Side-chain recognition between a minibinder and a HEPN AbiU2-like protein

The surface covered by the binder lay along a helix of the target, a HEPN AbiU2-like domain-containing protein from Bacteria candidate phyla. Aliphatic and polar side chains alternated there, flanked by a neighbouring helix and by a segment near the C-terminus bearing acidic residues and serines. The binder was a three-helix protein of 65 residues.

Target sequence: MKIKTKQNMDGYLKYVVDNCKAAFDELCKTNKELVIGMSPKSNADVNHLGAMDRMIKDYLVIRVAGLFDKDTRTISFNIAFPQNQEVEKIEHEEIIKKIIENRNRFVGHSDRDYIMANNFIIPTDEICSSNLKSLLEKLEHLLFIDE

Starting binder sequence: MNVDLDKLSKAELREFIKKLAKEKAEKNPDKGDALYKQLSFTSRQSGDIHPEEELKEAIRAIDAV

Modelled complex:
């Protein structure tokens, strides 16, 4: 039973990590389209791409933060890989801490003090980055070697 | 522009994009305009994930604005 339960948690985590990687790729495509000089754009197109940027970012914030949830009723890397040093190292990376705080205080809840500080949206260049890509790949690797 | 893009590292290209886009955005008086929005986005949002040749193409296009 414990082995099957662990296998089911790893399967769910792979689903989430795969979706995070797909969303990261879509965010990077949107980032490329918005960089001027790739193609001329109308106001409608720029507004649409801006909305996509915000929505994909919110998805990533929700899902990446959820990977480090500590509630024993959830499925996260902290639950599936208890006291794992690599998971702890990744969770304490600055971008991951920022994502977790943003999910808790803005995307998931409307924390008054956090939102009124006027910096509740993480800039896309902090998320659309080789650093976050590398961290997602490290999480994927943990699932691969645990098979 | 007189900068040899082939001599810049990827990190230097990325910073040059942000700086150039910021300069061009500051010259645009209409903040509701699509060009301003793209330049403003580019000045902050050009991630480090893009290949060098794409960064060079973007620099050339921004410079032409």
């Amino acid at each position: 039973m414990k082995i099957k339960t662990k296998q089911n948690m790893d399967g769910y985590l792979k689903y989430v990590v795969d979706n995070c990687k797909a969303a990261f790729d879509e965010l990077c495509k949107t980032n490329k389209e918005l960089v001027i000089g790739m193609s001329p754009k109308s106001n409608a197109d720029v507004n649409h791409l801006g909305a996509m940027d915000r929505m994909i970012k919110d998805y990533l914030v929700i899902r990446v933060a959820g990977l480090f949830d500590k509630d024993t009723r959830t499925i996260s890397f902290n639950i599936a890989f208890p006291q794992n040093q690599e998971v702890e190292k990744i969770e304490h990376e600055e971008i991951i801490k920022k994502i977790i705080e943003n999910r808790n205080r803005f995307v998931g809840h409307s924390d008054r003090d956090y939102i009124m500080a006027n910096n509740f949206i993480i800039p896309t260049d902090e998320i659309c980055s080789s650093n976050l890509k590398s961290l997602l790949e490290k999480l994927e690797h943990l699932l691969f070697i645990d098979e | 522009m007189n900068v040899d893009l082939d001599k810049l590292s990827k990190a230097e290209l990325r910073e040059f994009i942000k700086k150039l886009a910021k300069e061009k955005a500051e010259k645009n008086p209409d903040k509701g305009d699509a060009l301003y929005k793209q330049l403003s986005f580019t000045s902050r949002q050009s991630g480090d994930i893009h290949p060098e040749e794409e960064l060079k193409e973007a620099i050339r296009a921004i410079d032409a604005v």

All structures and outcomes described here were computed, and none was confirmed by experiment. In each round, a script made substitutions in the best binder so far, called the parent, and the variant was compared with it.

1. Lysine 37 to arginine, serine 46 to proline and histidine 50 to tyrosine were made together. Lys37 had touched target Val46 and Asn47, Ser46 had grazed target Asn31 and Val35, and His50 had met target Asn31 and Lys32. The prediction read as a gain in affinity, and the variant became the parent. Arg37 added hydrogen bonds to target Asn43, and Pro46 packed against target Val35 and Ile36. Tyr50 kept the hydrogen bond to target Asn31, bonded to the backbone of Cys28 and Lys32, and reached Ile36. Fuller coverage of the helix probably helped, although the credit could not be divided.

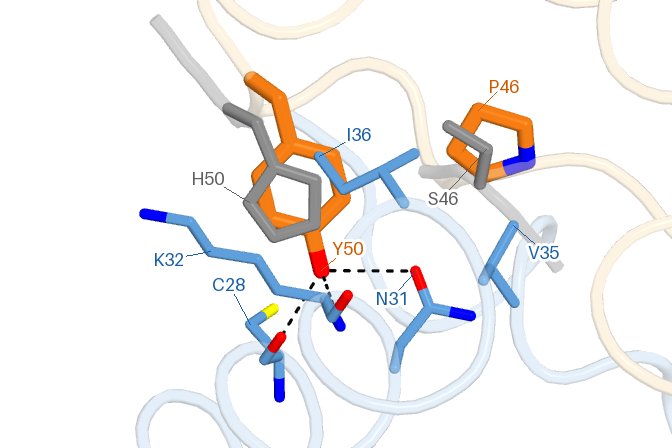
Histidine 50 to tyrosine and serine 46 to proline near target Cys28, Asn31, Lys32, Val35 and Ile36, with old side chains gray, new ones orange and target residues blue. Here and below, any dashes link polar atoms that lie close in one sampled model; a bond that most other predictions lack is treated as absent in the text.

2. Glutamine 45 to threonine changed a loop residue that had only brushed target Val35 and Asp125. There was reason to expect much weaker binding, and the parent was kept. No reliable bound arrangement emerged. A β-branched side chain may have altered the loop's shape, but such slight original contacts did not explain the loss.

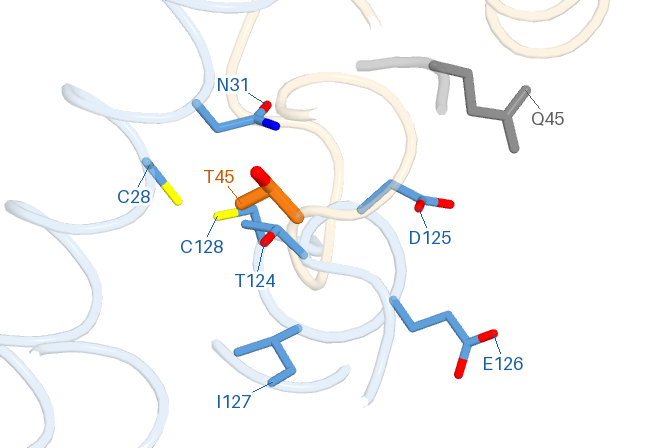
Glutamine 45 to threonine near target Asn31, Thr124 and Asp125, with the variant laid onto the parent's pose.

3. Lysine 27 to glutamate was combined with glutamine 45 to threonine. Lys27, in the first helix, had no lasting target contact, and Gln45 lay at the edge of target Val35 and Asp125. This variant was predicted to bind better, and both substitutions were carried forward. Thr45 packed against target Asp125, and binder Phe41 gained contact with target Gly50. Comparison with round 2 showed that Glu27 made the difference when Thr45 was present. Since it stayed clear of the target, it may have acted through overall charge or the binder's fold.

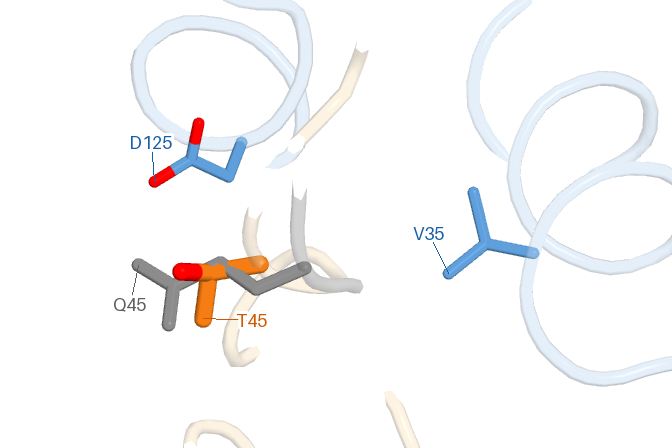
Glutamine 45 to threonine beside target Val35 and Asp125.

4. Lysine 19 to glutamate and threonine 42 to isoleucine replaced residues in the first and second helices, neither in steady contact with the target. The pair left a much weaker binder in the prediction and was dropped. Ile42 packed on target Val35, while Glu19 made no contact. Binder Gln38 gained target Met38 but lost a hydrogen bond to the Glu33 backbone, and binder Phe41 lost target Gly50. The new hydrophobic contact may have come at the cost of shifting the second helix.

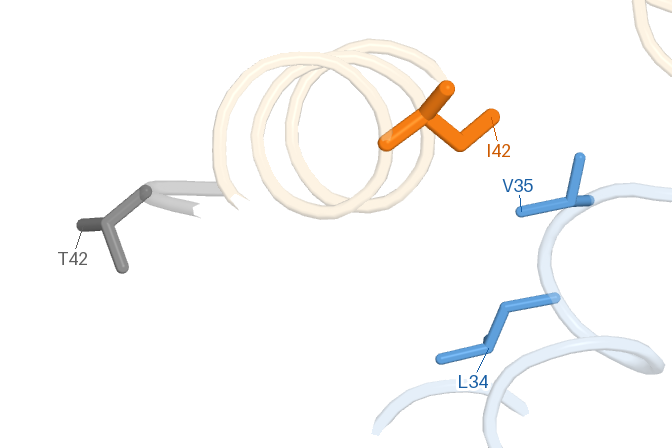
Threonine 42 to isoleucine beside target Leu34 and Val35, with the parent laid onto the variant's pose.

5. Glycine 47 to leucine was paired with alanine 61 to leucine. Gly47, in the loop, had skimmed target Asn31, Asp125 and Cys128, and Ala61, in the third helix, had rested on target Met38. The modelled result was probably a gain in affinity, and this became the parent. Leu47 packed on target Val35, whereas Leu61 hardly reached Met38. Binder Ala34 and Gln38 gained target Val46 and binder Phe41 gained target Asn31, while contacts with target Ser42, Asn43 and Gly50 were lost. Covering Val35 was a plausible benefit, though neither leucine was tested alone.

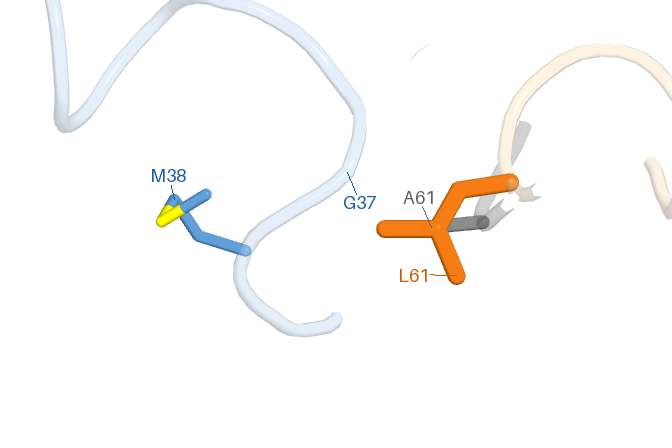
Alanine 61 to leucine beside target Gly37 and Met38.

6. Proline 51 to serine altered a loop position with no persistent target contact. There were grounds to expect stronger binding, and the serine was retained. It made no steady contact either, so the interface offered no direct explanation. A less constrained backbone may have helped the neighbouring binder Tyr50 to settle.

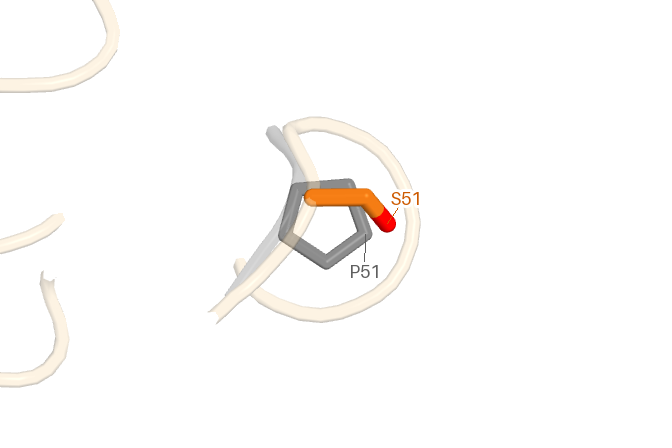
Proline 51 to serine, with no target residue close enough to be drawn.

7. Phenylalanine 41 to threonine, threonine 42 to tryptophan and glutamate 54 to valine were introduced at once. Phe41 had packed against target Asn31, Leu34, Val35 and Asp53, and Thr42 against Val35. Glu54 had formed a salt bridge with target Lys32 and touched Ile36. The variant was computed to bind far worse and was discarded. It could not be placed on the target with confidence. Loss of the aromatic ring, crowding at position 42 and loss of the ion pair were all possible causes.

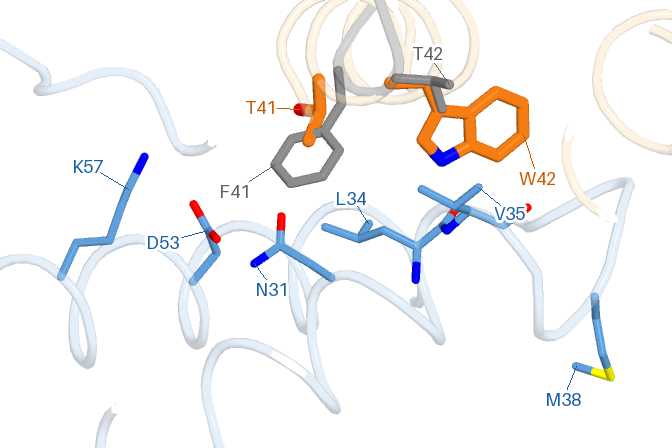
Threonine 42 to tryptophan and phenylalanine 41 to threonine near target Asn31, Leu34, Val35, Met38 and Asp53.

8. Isoleucine 17 to alanine and glutamate 57 to lysine changed helical positions that had no regular contact with the target. They left an about equally good binder in the prediction, and the parent stood. Ala17 remained off the interface, and Lys57 just grazed target Ile36. Binder Gln38 gained a hydrogen bond to the backbone of target Lys41, while binder Ile49 lost target Asn31. These peripheral changes apparently mattered little or cancelled out.

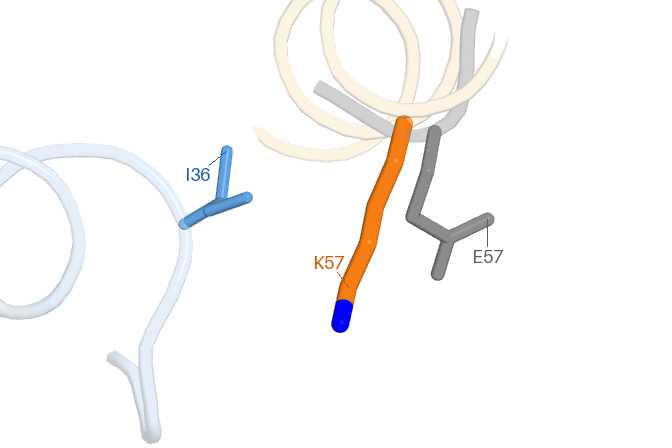
Glutamate 57 to lysine beside target Ile36.

9. Alanine 11 to glutamate accompanied glutamine 38 to leucine. Ala11 lay away from the interface, while Gln38 had hydrogen-bonded to the backbone of target Leu34 and packed against Met38, Lys41 and Val46. The likely effect was a large loss in predicted affinity, and neither substitution was kept. The model found no dependable binding mode. Leucine could not replace the amide's hydrogen bond, which made it the likelier cause.

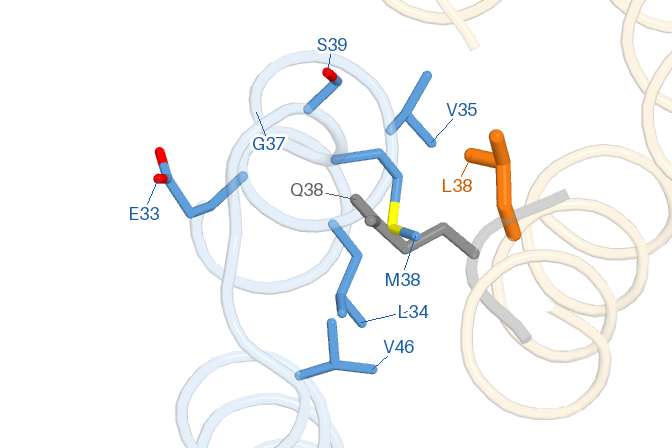
Glutamine 38 to leucine near target Leu34, Met38 and Val46.

10. Glutamate 27 to lysine and tyrosine 50 to histidine restored two starting residues. Glu27 had no steady target contact. Tyr50 had hydrogen-bonded to the side chain and backbone of target Asn31 and lain against Lys32, Val35 and Ile36. Weaker binding was to be expected, and the parent was retained. His50 kept target Lys32 and Val35 but lost Asn31 and Ile36. Binder Thr42 also lost target Val35, and binder Leu61 lost target Ile36. The shorter reach of histidine probably contributed, although round 3 suggested that Lys27 could share the blame.

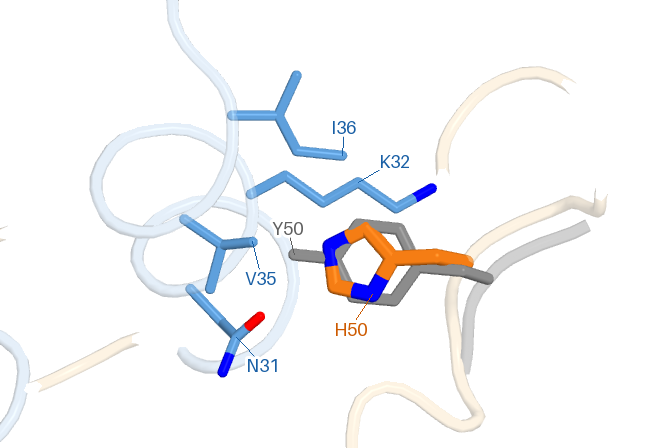
Tyrosine 50 to histidine beside target Asn31, Lys32, Val35 and Ile36.

11. Leucine 35 to phenylalanine and arginine 44 to lysine both fell in the second helix. Leu35 had scarcely met target Met38, and Arg44 had formed a salt bridge with target Asp125. In the model this variant bound far worse, and it was set aside. Phe35 reached target Pro40 and binder Pro46 gained target Asp125, but Lys44 held no steady contact. Positive charge alone did not preserve the bridge, perhaps because lysine lacks the reach and hydrogen-bonding geometry of a guanidinium group.

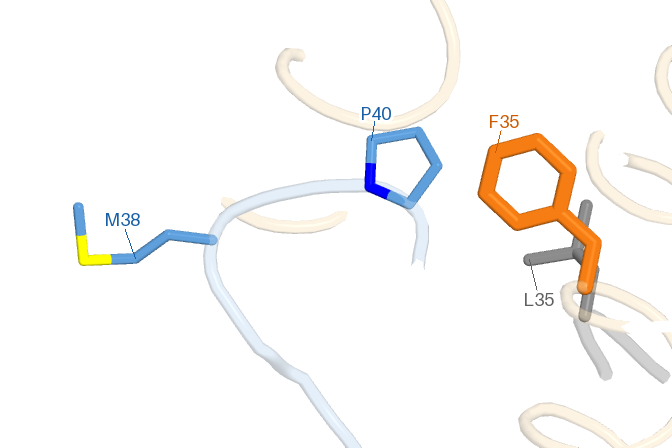
Leucine 35 to phenylalanine beside target Met38 and Pro40.

12. Threonine 42 to tryptophan and leucine 47 to tryptophan replaced two residues that had both packed on target Val35. The substitutions left a far weaker predicted binder and were rejected. No well-defined complex was obtained. Two indole rings were probably too bulky for the space around one valine.

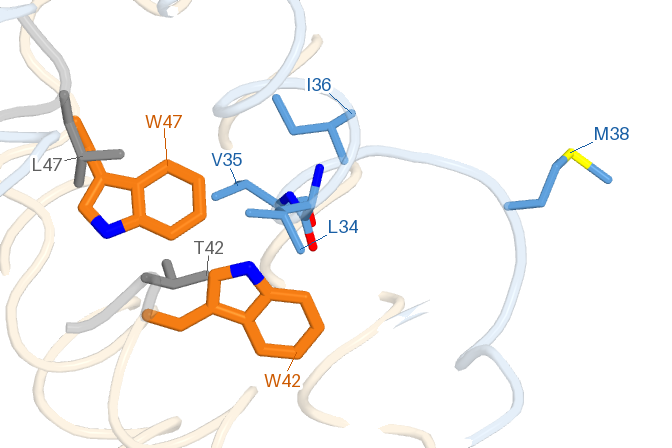
Threonine 42 to tryptophan and leucine 47 to tryptophan near target Leu34, Val35, Ile36 and Met38.

13. Arginine 37 to lysine was made with tyrosine 50 to histidine. Arg37 had packed on target Val46 and hydrogen-bonded to Asn47, while Tyr50 had bonded to target Asn31 and covered Lys32, Val35 and Ile36. The prediction pointed to a large loss in affinity, and the parent remained. The variant's position on the target was uncertain. Both residues had been present in the starting binder, but restoring them here may have loosened two separate parts of the interface at once.

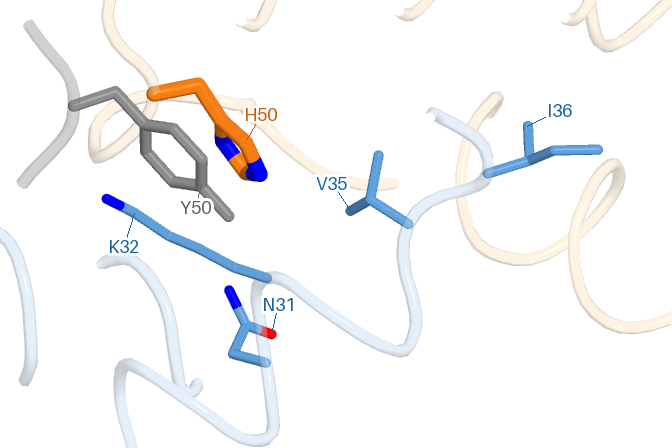
Tyrosine 50 to histidine near target Asn31, Lys32, Val35 and Ile36.

14. Glutamine 38 to leucine was paired with glutamate 54 to alanine. Gln38 had bonded to the backbone of target Leu34, and Glu54 had paired with target Lys32 and touched Ile36. There was reason to expect much weaker binding, and the pair was not adopted. No convincing pose was found. Neither new side chain could supply the polar interaction it replaced, and either loss may have sufficed.

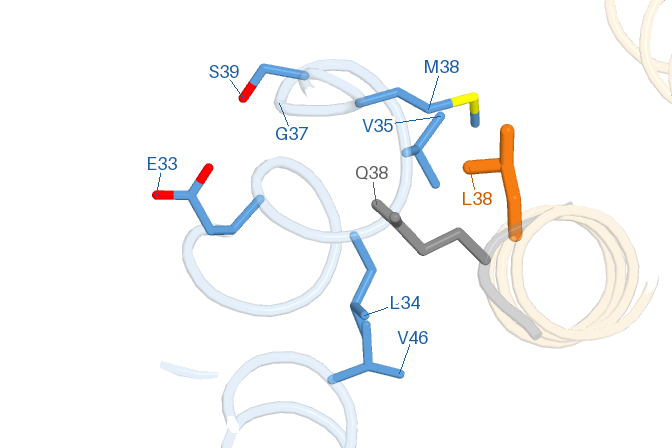
Glutamine 38 to leucine near target Leu34, Met38 and Val46, with the variant laid onto the parent's pose.

15. Threonine 42 to tryptophan was combined with arginine 44 to tyrosine. Thr42 had rested on target Val35, and Arg44 had bridged to target Asp125. The variant was predicted to bind far worse and went no further. Its placement could not be trusted. Tyrosine offered no charge to the aspartate, and Trp42, as in rounds 7 and 12, may have crowded the target helix.

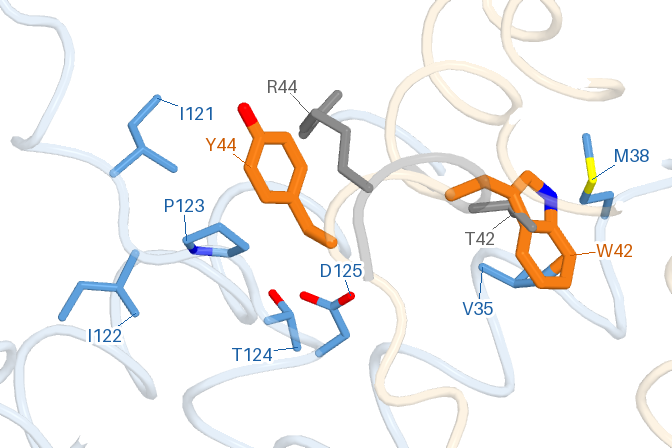
Arginine 44 to tyrosine and threonine 42 to tryptophan near target Val35, Met38, Thr124 and Asp125.

16. Glutamine 38 to isoleucine came with leucine 61 to threonine. Gln38 had linked the backbone of target Leu34 with the surface around Met38, Lys41 and Val46, and Leu61 had packed on target Ile36. The changes left a much weaker binder by prediction, so the parent was kept. No reliable complex formed in the model. A nonpolar residue at position 38 again forfeited the hydrogen bond, though the smaller, polar Thr61 may also have contributed.

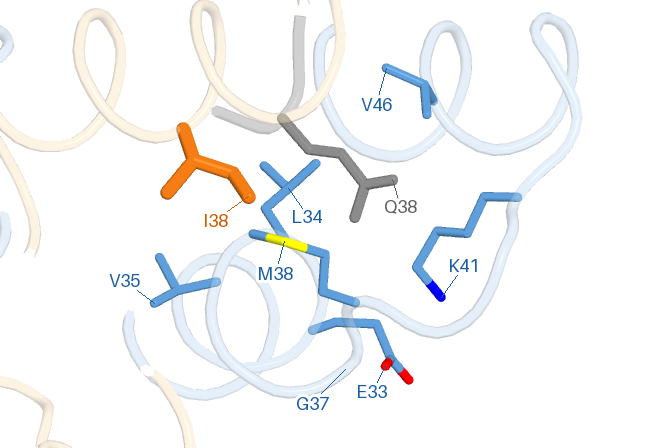
Glutamine 38 to isoleucine near target Leu34, Met38, Lys41 and Val46, with the variant laid onto the parent's pose.

17. Arginine 44 to leucine, tyrosine 50 to phenylalanine and valine 65 to methionine were tried together. Arg44 had paired with target Asp125, Tyr50 had bonded to target Asn31, and the terminal Val65 had brushed target Met38. The computed result was probably a large loss in affinity, and none was carried forward. Leu44 only grazed Asp125, and Met65 made no steady contact. Phe50 kept target Lys32 and Val35 but lost Asn31 and Ile36. Binder Pro46 gained target Asp125, while binder Asp48 and Ile49 lost packing on target Ser130 and Asn31, respectively. Removing both the charge and the hydroxyl group was the likely cost.

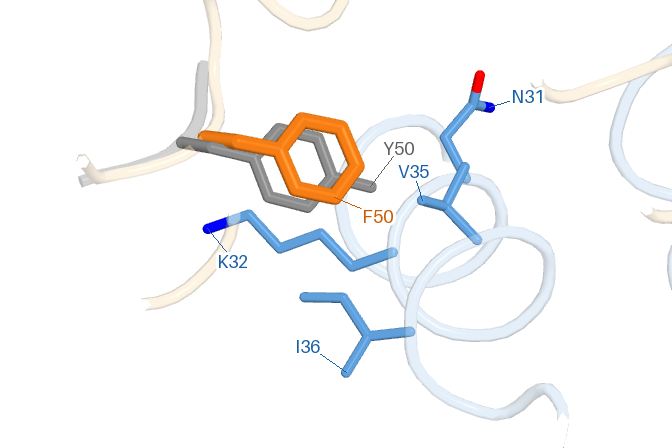
Tyrosine 50 to phenylalanine beside target Asn31, Lys32, Val35 and Ile36.

18. Tyrosine 50 to arginine was made alone, replacing the ring that had lain over target Lys32, Val35 and Ile36 and bonded to Asn31. Much weaker binding was to be expected, and the tyrosine stayed. The model could not settle on a pose. Arginine could donate hydrogen bonds, but it probably fitted the aliphatic surface poorly and brought positive charge close to target Lys32.

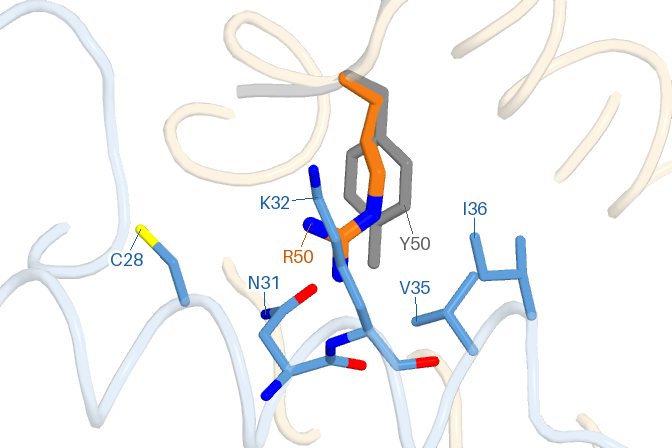
Tyrosine 50 to arginine near target Cys28, Asn31, Lys32, Val35 and Ile36, with the variant laid onto the parent's pose.

19. Phenylalanine 41 to arginine, alanine 58 to valine and isoleucine 62 to alanine were combined. Phe41 had covered target Asn31, Leu34, Val35 and Asp53, Ala58 had skimmed target Ile36, and Ile62 had packed on target Met38. This variant was modelled to bind far worse and was discarded. It had no dependable bound arrangement. A charge against target Leu34 and Val35 was a plausible cause, as was reduced cover of Met38.

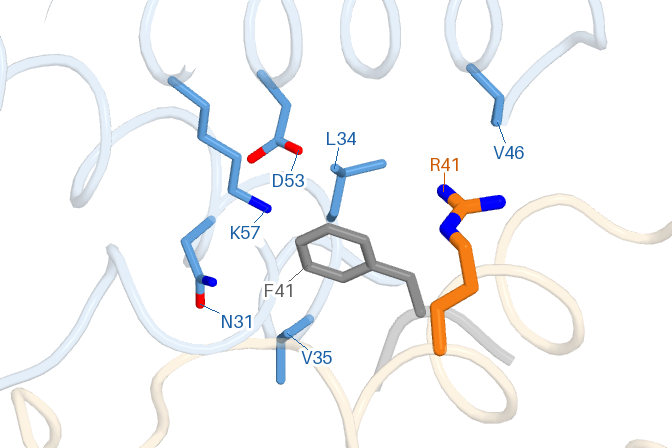
Phenylalanine 41 to arginine near target Asn31, Leu34, Val35 and Asp53, with the variant laid onto the parent's pose.

The best design was the one from round 6, with a confidently modelled interface and far stronger predicted binding than the start. It carried Glu27, Arg37, Thr45, Pro46, Leu47, Tyr50, Ser51 and Leu61.

Final binder sequence: MNVDLDKLSKAELREFIKKLAKEKAEENPDKGDALYRQLSFTSRTPLDIYSEEELKEAIRLIDAV

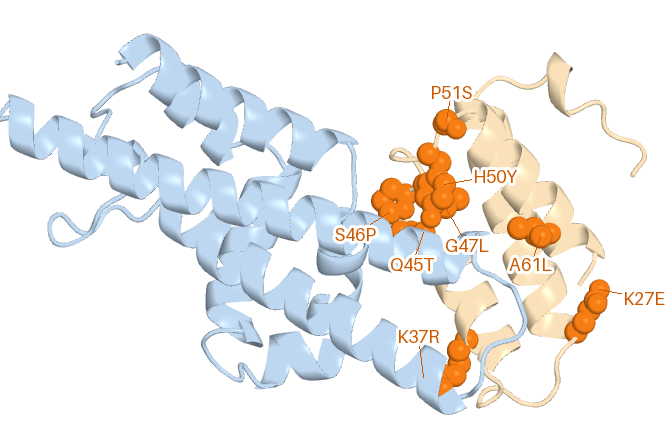
The final complex, with the target pale blue, the binder pale orange and the side chains that differ from the start as orange spheres.

The predictions favored hydrophobic cover of target Leu34, Val35, Ile36 and Met38. The binder supplied an aromatic ring at position 41, a compact threonine at 42, and aliphatic residues at 39, 47, 61 and 62. In the loop, binder Ile49 packed against target Cys28 and Cys128, and binder Pro46 against target Glu126 and Ser129. Tyrosine was preferred at binder position 50, probably because it combined packing with hydrogen bonds to target Asn31.

Around this patch, the predictions favored matched polar partners. Binder Gln38 bonded to the backbone of target Leu34, binder Arg37 to target Asn47, and binder Asp48 to target Ser130. Binder Arg44 and Glu54 formed salt bridges with target Asp125 and Lys32, respectively. Away from the interface, Ser51 was favored, as was Glu27 in the presence of Thr45.

Most substitutions came in groups, so the cautions applied chiefly to combinations. The predictions argued against larger side chains at binder position 42, nonpolar ones at 38 or 54, and any of the replacements tried for Phe41, Arg44 or Tyr50.